# Side-chain replacements in an antibody Fv against a DUF29 protein

The binder covers a largely helical surface of a DUF29 domain-containing protein from Cyanophyceae. At its center, a short loop between two helices exposes backbone groups and small side chains. Charged and polar residues line the following helix, with the target's N-terminal segment on one flank and a leucine- and proline-bearing patch on the other.

Target sequence: MGNEKKFRVASFLQQIIRHALLLQFWTREREYNQSHWESELVNFQDQLNTYLTASLRKYLEQEFDNIYQKAIRYVRKKTKNQVTFPNTCPYSLEELLDPNWLPPYE

Starting Fv: VH: EVQLVQSGAEVKKPGSSVKVSCKASGYIFRNSIISWVRQAPGQGLEWMGEIVLIKDKAYYAQKFQGRVTITADESTSTAYMELSSLRSEDTAVYYCARYPIFKPSPPYWGQGTLVTVSS VL: NFMLTQPHSVSESPGKTVTISCTRSSGSIGSAIVQWYQQRPGSAPTTVIYRNNERPSGVPDRFSGSIDSSSNSASLTISGLKTEDEADYYCQSSDFDLSGEVFGGGTKLTVL

Co-folded model of the target and the binder:
Amino acid sequence: MGNEKKFRVASFLQQIIRHALLLQFWTREREYNQSHWESELVNFQDQLNTYLTASLRKYLEQEFDNIYQKAIRYVRKKTKNQVTFPNTCPYSLEELLDPNWLPPYE
Amino acid sequence: EVQLVQSGAEVKKPGSSVKVSCKASGYIFRNSIISWVRQAPGQGLEWMGEIVLIKDKAYYAQKFQGRVTITADESTSTAYMELSSLRSEDTAVYYCARYPIFKPSPPYWGQGTLVTVSS
Amino acid sequence: NFMLTQPHSVSESPGKTVTISCTRSSGSIGSAIVQWYQQRPGSAPTTVIYRNNERPSGVPDRFSGSIDSSSNSASLTISGLKTEDEADYYCQSSDFDLSGEVFGGGTKLTVL
Repeated sequence: MGNEKKFRVASFLQQIIRHALLLQFWTREREYNQSHWESELVNFQDQLNTYLTASLRKYLEQEFDNIYQKAIRYVRKKTKNQVTFPNTCPYSLEELLDPNWLPPYE
Repeated sequence: EVQLVQSGAEVKKPGSSVKVSCKASGYIFRNSIISWVRQAPGQGLEWMGEIVLIKDKAYYAQKFQGRVTITADESTSTAYMELSSLRSEDTAVYYCARYPIFKPSPPYWGQGTLVTVSS
Repeated sequence: NFMLTQPHSVSESPGKTVTISCTRSSGSIGSAIVQWYQQRPGSAPTTVIYRNNERPSGVPDRFSGSIDSSSNSASLTISGLKTEDEADYYCQSSDFDLSGEVFGGGTKLTVL
């Protein structure tokens, strides 16, 4: 079913964005969680890449801003609004889909 | 520079098969989706299917399911489309097109391969 | 499981504006990205609009794309028409149920 695949790739991309934001902006908790968050980021990138087709790639392009808004809502709650996150996504879809990419955090 | 170079024109009899090649250069072949699109004389573009190279998995339009096979050989950076049980209405120009899997970009097209099916 | 319908032909004078429509038969036009291709005689297609309304590098800004949910259609608009714009134009959108792509029937643009 096409809707199931759309849900899966959108969910994976949201997870990638969540972990990238936590790695980049939640500096205190990064000290304890960096290895875990980096491995989860790679895991979701690998899973997303096994689903990509030309149509699903274009779907993610279309939904990118909506997926970011869901991710930022989640990380704001998780950090109890104590961390400032950008209102628009600081990463390109190109970066987020690349399994060799990590967000900047130094 | 990205280039897709297809095999030469072919003349085939009804009932036979044709295998068109699409050789890629100028990018990492594995990071590609290669699509196949055909165009009958005086007609529009028709999507046939694609192969996602990192998965080595092909997807086909329902119309061609069972007659088309899309494959790739990473060692030669070449994708292939084989169409079997040819009919006169399969006479068309066959195009390959490459989509990068990790970048939002427009596709690059091969030059096309004319396949003529006549008795 | 949908079709994209385009007019068979359109014509307009140099310097004027033309709009080529692309109407989706079922499901929402806005549910998937629409892309537009130009094909000159004897040549492979090239992309003039992708991601609904974005232009690839090298495509003049007189080419624009839009989506109209009320008519369930996409449009390619070419302003300041030049004789070099004379070509066939195709829209394309994705059918996620079939994991495939659908092309419109194509529109021959004549610049008179």

All structures here are computed, and each effect on binding is a judgment drawn from a predicted interface rather than from a measurement. Numbering is sequential along each chain, and binder residues are marked VH or VL. Each variant is built on the incumbent, the best design so far, and compared with it.

## The central loop and its flanks

With VH Glu50Val + VL Ile33Asn, predicted affinity falls, and the starting design remains the incumbent. VH Glu50 in CDR-H2 hydrogen-bonds to the backbone of target Ala54, while VL Ile33 in CDR-L1 rests against target Lys58, Glu61 and Gln62. Valine cannot make that bond and asparagine offers less nonpolar surface, but the variant has no reliable placement in which to check either explanation.

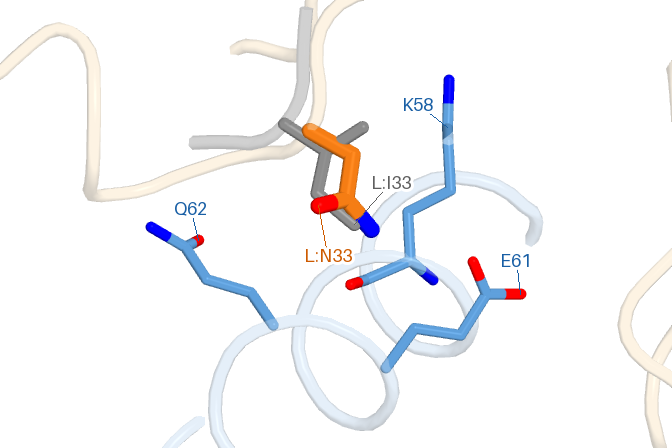
VL Ile33Asn is overlaid on the earlier pose near target Lys58, Glu61 and Gln62, with the old side chain gray, the new one orange and target residues blue. The close-ups each come from a single predicted structure, whose polar contacts are dashed; only those that persist from model to model count as bonds in the text.

VH Ile54Arg + VH Phe102Met is expected to be a weaker binder and is set aside. In the incumbent, VH Ile54 lies against target Asn49, and VH Phe102 in CDR-H3 covers target Leu97 and Pro99. The new binding geometry is uncertain. Flexible methionine may cover the nonpolar patch less well than a ring, or arginine may fit poorly beside the central loop.

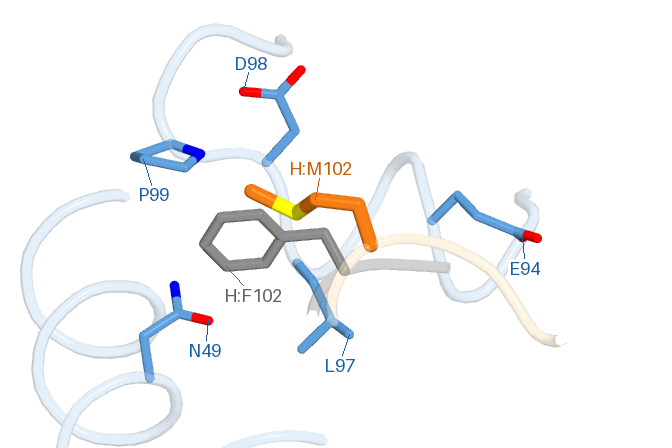
VH Phe102Met is shown with target Asn49, Glu94, Leu97, Asp98 and Pro99.

Predicted affinity rises sharply with VH Val52Asn + VL Phe96Tyr, which becomes the incumbent. Where valine only grazes target Leu52 and Thr53, VH Asn52 hydrogen-bonds to the backbone of target Asn49 and Leu52. In CDR-L3, VL Phe96 contacts target Lys6, Ser55 and Tyr59. Tyrosine keeps the latter two, meets target Lys58 and hydrogen-bonds to target Gln62. Both replacements add polar bonds with little change in size, so either could account for the gain.

Elsewhere, VL Asp97 gains a salt bridge to target Lys6, the VL Ser31 backbone bonds to target Gln62, and VL Ser99 meets target Thr53. VH Lys55 loses its bond to the target Thr50 backbone.

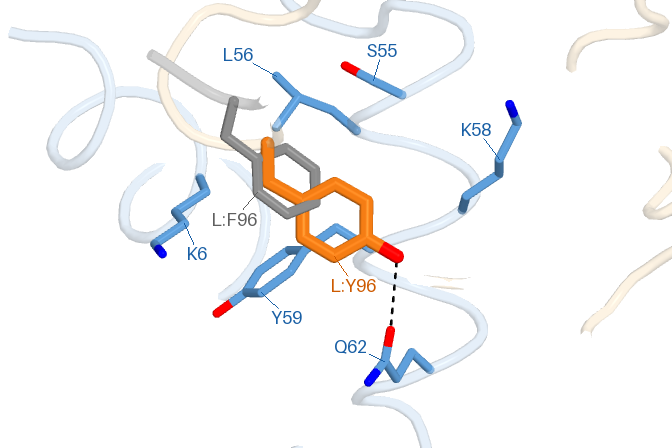
VL Phe96Tyr is shown among target Lys6, Ser55, Lys58, Tyr59 and Gln62.

The predicted effect of VH Glu50Phe + VL Ala32Gln is strongly negative, and neither replacement is kept. VH Glu50 now touches target Thr53 as well as bonding to the Ala54 backbone, whereas VL Ala32 scarcely reaches target Gln62. No dependable pose emerges. Phenylalanine cannot supply the hydrogen bond and may crowd the central loop, although the longer glutamine could also contribute.

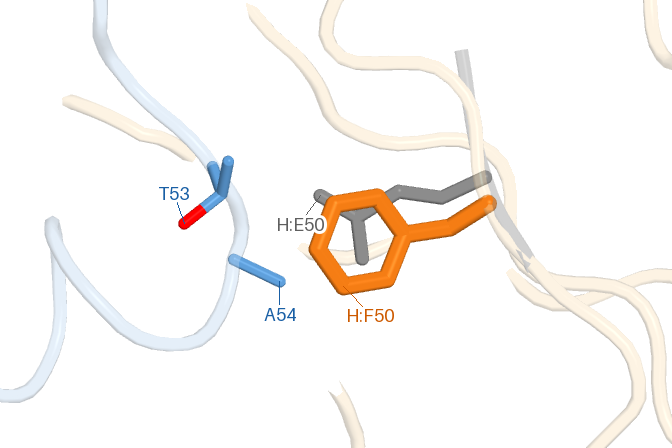
VH Glu50Phe is overlaid on the earlier pose beside target Thr53 and Ala54.

VH Glu50Val + VH Phe102Lys is expected to be a much weaker binder, leaving the incumbent in place. It removes both the carboxylate that bonds to target Ala54 and the ring that lies across target Leu97, Asp98 and Pro99. The complex cannot be modelled with confidence, plausibly because two separate anchors disappear together.

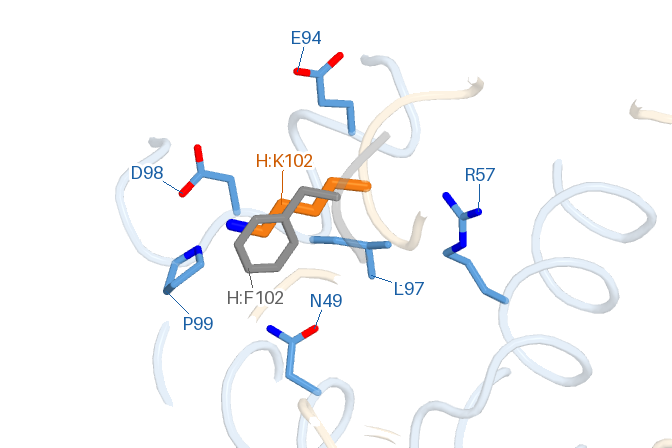
VH Phe102Lys is overlaid on the earlier pose near target Arg57, Glu94, Leu97, Asp98 and Pro99.

## CDR-L3 and the target's N-terminal side

For VL Tyr96Gln + VL Gly100Phe, the predicted effect is negative and the incumbent stands. Glutamine preserves the hydrogen bond to target Gln62 and the contact with Tyr59, but gives up packing against target Ser55 and Lys58. This suggests that the ring matters alongside the polar tip. VL Phe100 finds no consistent partner, whereas glycine lightly touches target Ser55.

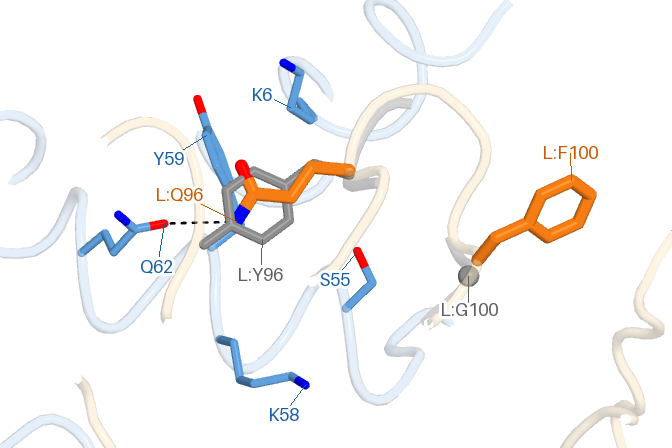
VL Tyr96Gln + VL Gly100Phe is shown with target Lys6, Ser55, Lys58, Tyr59 and Gln62.

Predicted affinity falls steeply with VL Gln92Gly + VL Asp95His, and the pair is dropped. VL Gln92 and VL Asp95 make only glancing contact with target Lys58 and Ser55, respectively, and the variant's placement is unreliable. Direct contacts do not explain so large a loss, though a change in the shape of CDR-L3 might.

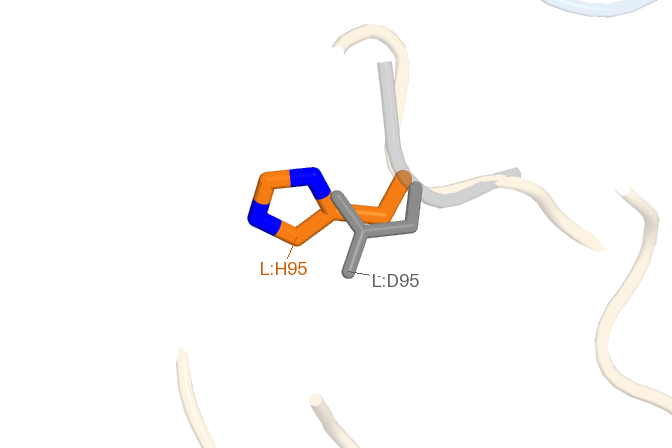
VL Asp95His is shown with no target residue near enough to draw.

VL Tyr96Gly + VL Asp97Glu has a strongly negative predicted effect and is not retained. Glycine removes the entire side chain that engages target Ser55, Lys58, Tyr59 and Gln62. Glutamate keeps the charge of VL Asp97, but its extra length may disturb the fit against target Gly2 and the salt bridge to Lys6. Without a trustworthy pose, both explanations remain inferences.

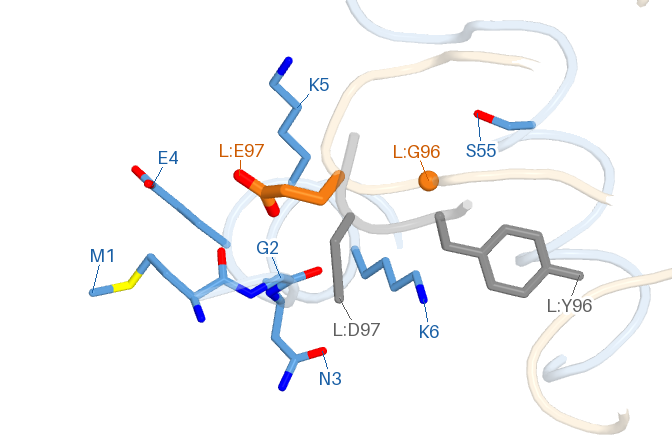
VL Tyr96Gly + VL Asp97Glu is shown with target Met1 through Lys6 and Ser55.

VH Tyr59Arg + VL Tyr96Asp is expected to bind more weakly, so the incumbent is unchanged. VH Arg59 leans on target Thr53 as tyrosine does, but VL Asp96 retains only a faint contact with target Ser55. VL Asp97 loses target Gly2 and Lys6, and VL Ser31 loses its bond to target Gln62, although VL Arg51 gains packing against target Glu61. The short, charged aspartate seems a poor substitute for a ring spanning the helix surface.

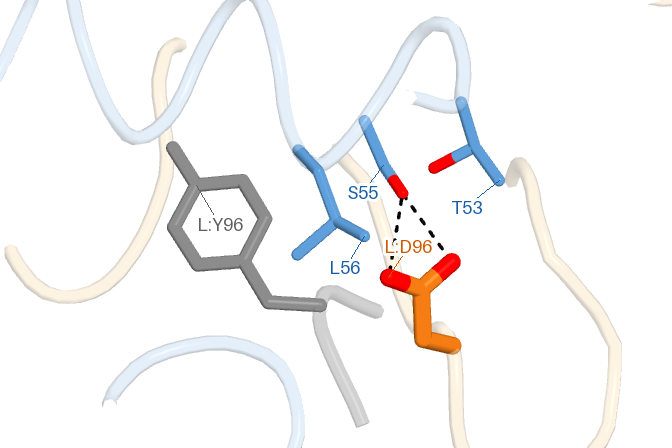
VL Tyr96Asp is shown near target Thr53, Ser55 and Leu56, with the old binder overlaid on the new pose.

With VL Asp97Gly + VL Ser99Lys, predicted affinity falls, and both replacements are discarded. Glycine forfeits the salt bridge to target Lys6 and most of the contact with Gly2. VL Lys99 has no stable partner, whereas serine sits against target Thr53. The pair also makes the loop more positive, which may be unfavorable near the target's N-terminal lysines.

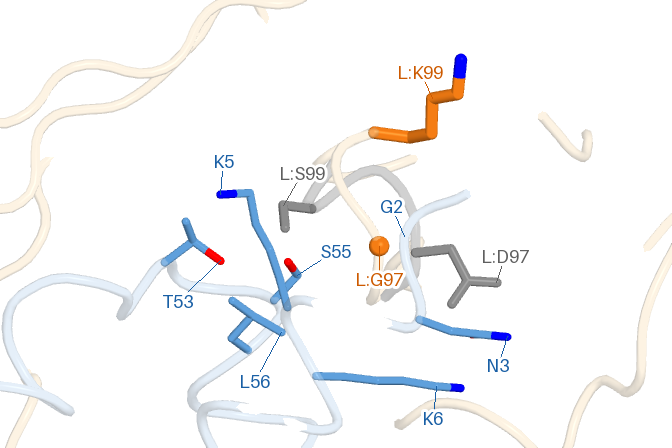
VL Asp97Gly + VL Ser99Lys is shown with target Gly2, Lys5, Lys6, Thr53 and Ser55.

## CDR-H2 along the central loop

VH Lys55Ser + VL Gly100Thr is expected to be a much stronger binder and becomes the incumbent. VH Lys55 forms a salt bridge with target Asp46 and touches Thr50. Serine gives up the bridge, keeps the contact and adds a hydrogen bond to the target Thr50 backbone. The VH Phe102 backbone also gains a bond to target Arg57. A short polar side chain may suit this site better than a mobile lysine. VL Thr100, like glycine, only skims target Ser55, but an indirect contribution cannot be excluded.

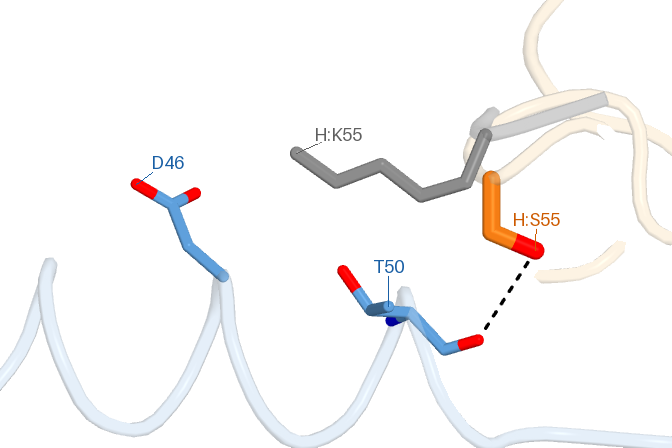
VH Lys55Ser is shown beside target Asp46 and Thr50.

Predicted affinity drops sharply for VH Asn52Ile + VL Tyr96Leu, which is not carried forward. Isoleucine contacts target Thr53 but cannot reproduce asparagine's bonds to the target Asn49 and Leu52 backbone. Leucine keeps target Ser55 and Tyr59 while losing Lys58 and the bond to Gln62. VH Ser55 also loses its hydrogen bond, and VH Ile33 and VH Glu50 lose their packing against target Thr53. New contacts from VH Lys57 to target Thr50, and from VH Tyr99 to target Lys58 and Glu61, apparently do not compensate.

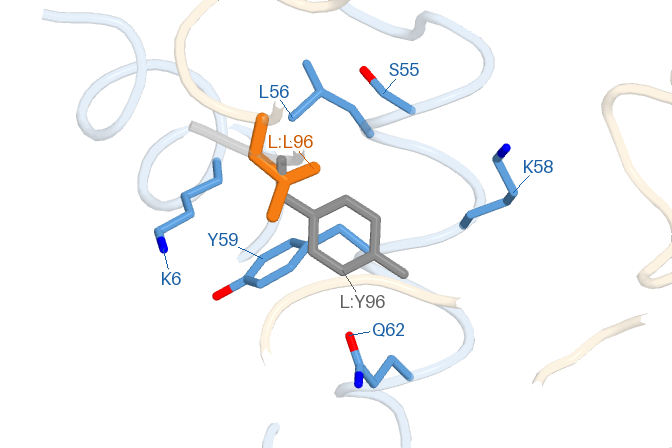
VL Tyr96Leu is shown among target Lys6, Ser55, Lys58, Tyr59 and Gln62.

The predicted effect of VH Lys57Tyr + VH Tyr59Arg is negative, and the incumbent holds. VH Lys57 has no persistent target contact, and tyrosine there only brushes target Lys5. VH Arg59 maintains the contact with target Thr53 but brings a positive charge close to that same lysine, making repulsion a plausible cause. The backbone bond from VH Phe102 to target Arg57 is also lost.

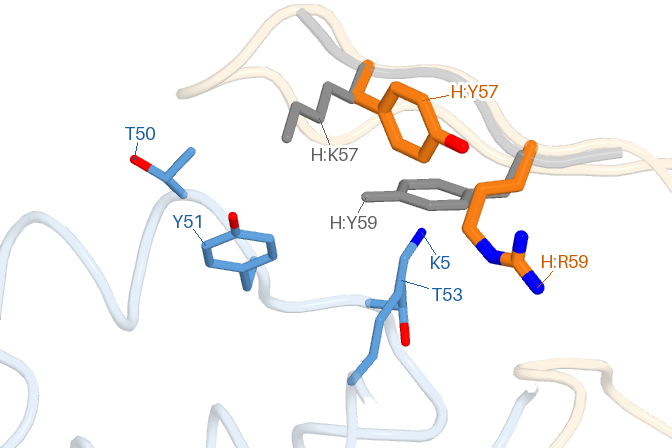
VH Lys57Tyr + VH Tyr59Arg is shown with target Lys5, Thr50, Tyr51 and Thr53.

## CDR-H3 around target Arg57 and Glu94

VH Phe102Lys + VH Pro104Asp is expected to be a far weaker binder and is set aside. Lysine makes only marginal contact with target Arg57 and Glu94, losing both the packing across target Leu97, Asp98 and Pro99 and the backbone bond to Arg57. VH Asp104 lacks even proline's light contacts with target Arg57, Glu61 and Glu94, perhaps because the two glutamates repel it. VH Ser55 also loses its bond to target Thr50.

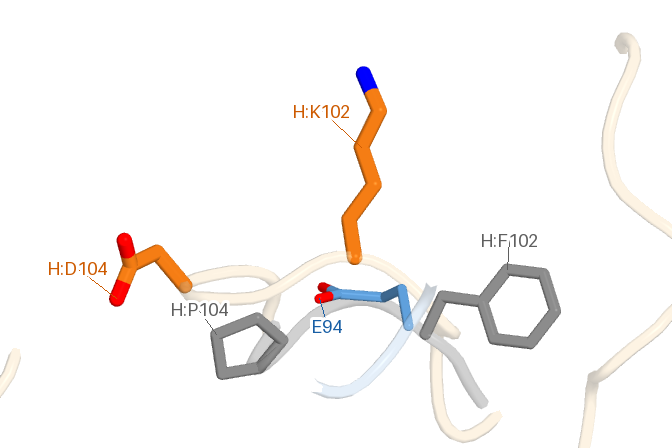
VH Phe102Lys + VH Pro104Asp is shown near target Glu94, with the old binder overlaid on the new pose.

For VH Ile101Pro + VL Asp97Thr, the predicted effect is strongly negative, and neither is kept. The backbone bonds from VH positions 101 and 102 to target Arg57 disappear, while one forms from VH Pro100, suggesting that the added proline reshapes the loop. VL Thr97 touches target Gly2 and hydrogen-bonds to Asn3, but cannot replace aspartate's salt bridge to target Lys6. Either change could drive the loss.

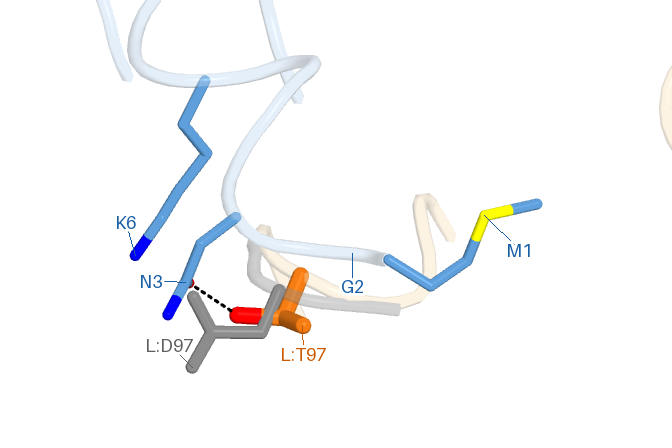
VL Asp97Thr is shown with target Met1, Gly2, Asn3 and Lys6.

Predicted affinity rises with VH Pro104Asn + VL Asp95Tyr, making it the incumbent. In place of proline's glancing contacts, VH Asn104 hydrogen-bonds to target Arg57, rests against target Glu61 and Glu94, and bonds to Glu94 through its own backbone. A neutral amide plausibly suits this cluster of mixed charges. VL Tyr95, like aspartate, hardly meets target Ser55, though its contribution is not isolated.

Elsewhere, VH Phe102 gains contact with target Asn49, VL Asp97 adds packing against target Lys6, and VL Ser99 hydrogen-bonds to target Thr53. VH Phe102 loses its backbone bond to target Arg57, and VH Lys103 its packing against target Glu94.

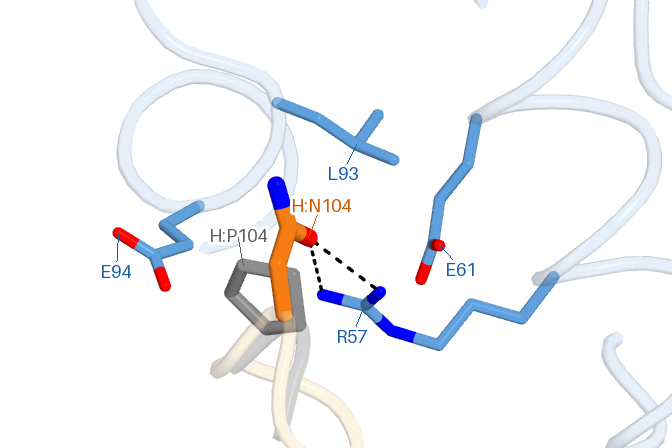
VH Pro104Asn is shown with target Arg57, Glu61, Leu93 and Glu94.

## The whole interface

The best design overall carries VH Val52Asn + VH Lys55Ser + VH Pro104Asn + VL Asp95Tyr + VL Phe96Tyr + VL Gly100Thr. Its interface is confidently modelled, and it is expected to be a much stronger binder than the starting Fv.

Final Fv: VH: EVQLVQSGAEVKKPGSSVKVSCKASGYIFRNSIISWVRQAPGQGLEWMGEINLISDKAYYAQKFQGRVTITADESTSTAYMELSSLRSEDTAVYYCARYPIFKNSPPYWGQGTLVTVSS VL: NFMLTQPHSVSESPGKTVTISCTRSSGSIGSAIVQWYQQRPGSAPTTVIYRNNERPSGVPDRFSGSIDSSSNSASLTISGLKTEDEADYYCQSSYYDLSTEVFGGGTKLTVL

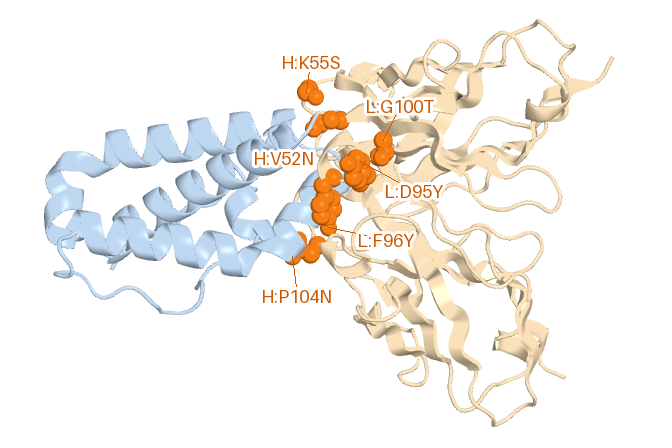
The whole final complex is shown with the target pale blue, the binder pale orange and side chains that differ from the start as orange spheres.

Because every variant pairs two replacements, preferences at single positions are inferences. Around the central loop, the predictions favor polar side chains that bond to exposed target backbone: glutamate at VH 50, asparagine at VH 52 and serine at VH 55. They favor aromatic rings on either side, with VH Phe102 over target Leu97 to Pro99, and VL Tyr96 lying along the helix and bonding to target Gln62. Among the target's charged residues, they favor aspartate at VL 97 opposite Lys6, and a neutral amide at VH 104 beside Arg57 and Glu94. Salt bridges from VL Arg51 to target Glu61 and from VL Glu101 to target Lys58 also support the modelled interface, although no variant tests them.

The predictions disfavor designs that place nonpolar side chains at VH 50 or VH 52, remove either aromatic ring, or put proline at VH 101. They also argue against a positive charge at VH 59, near target Lys5, and a negative one at VH 104, near target Glu61 and Glu94.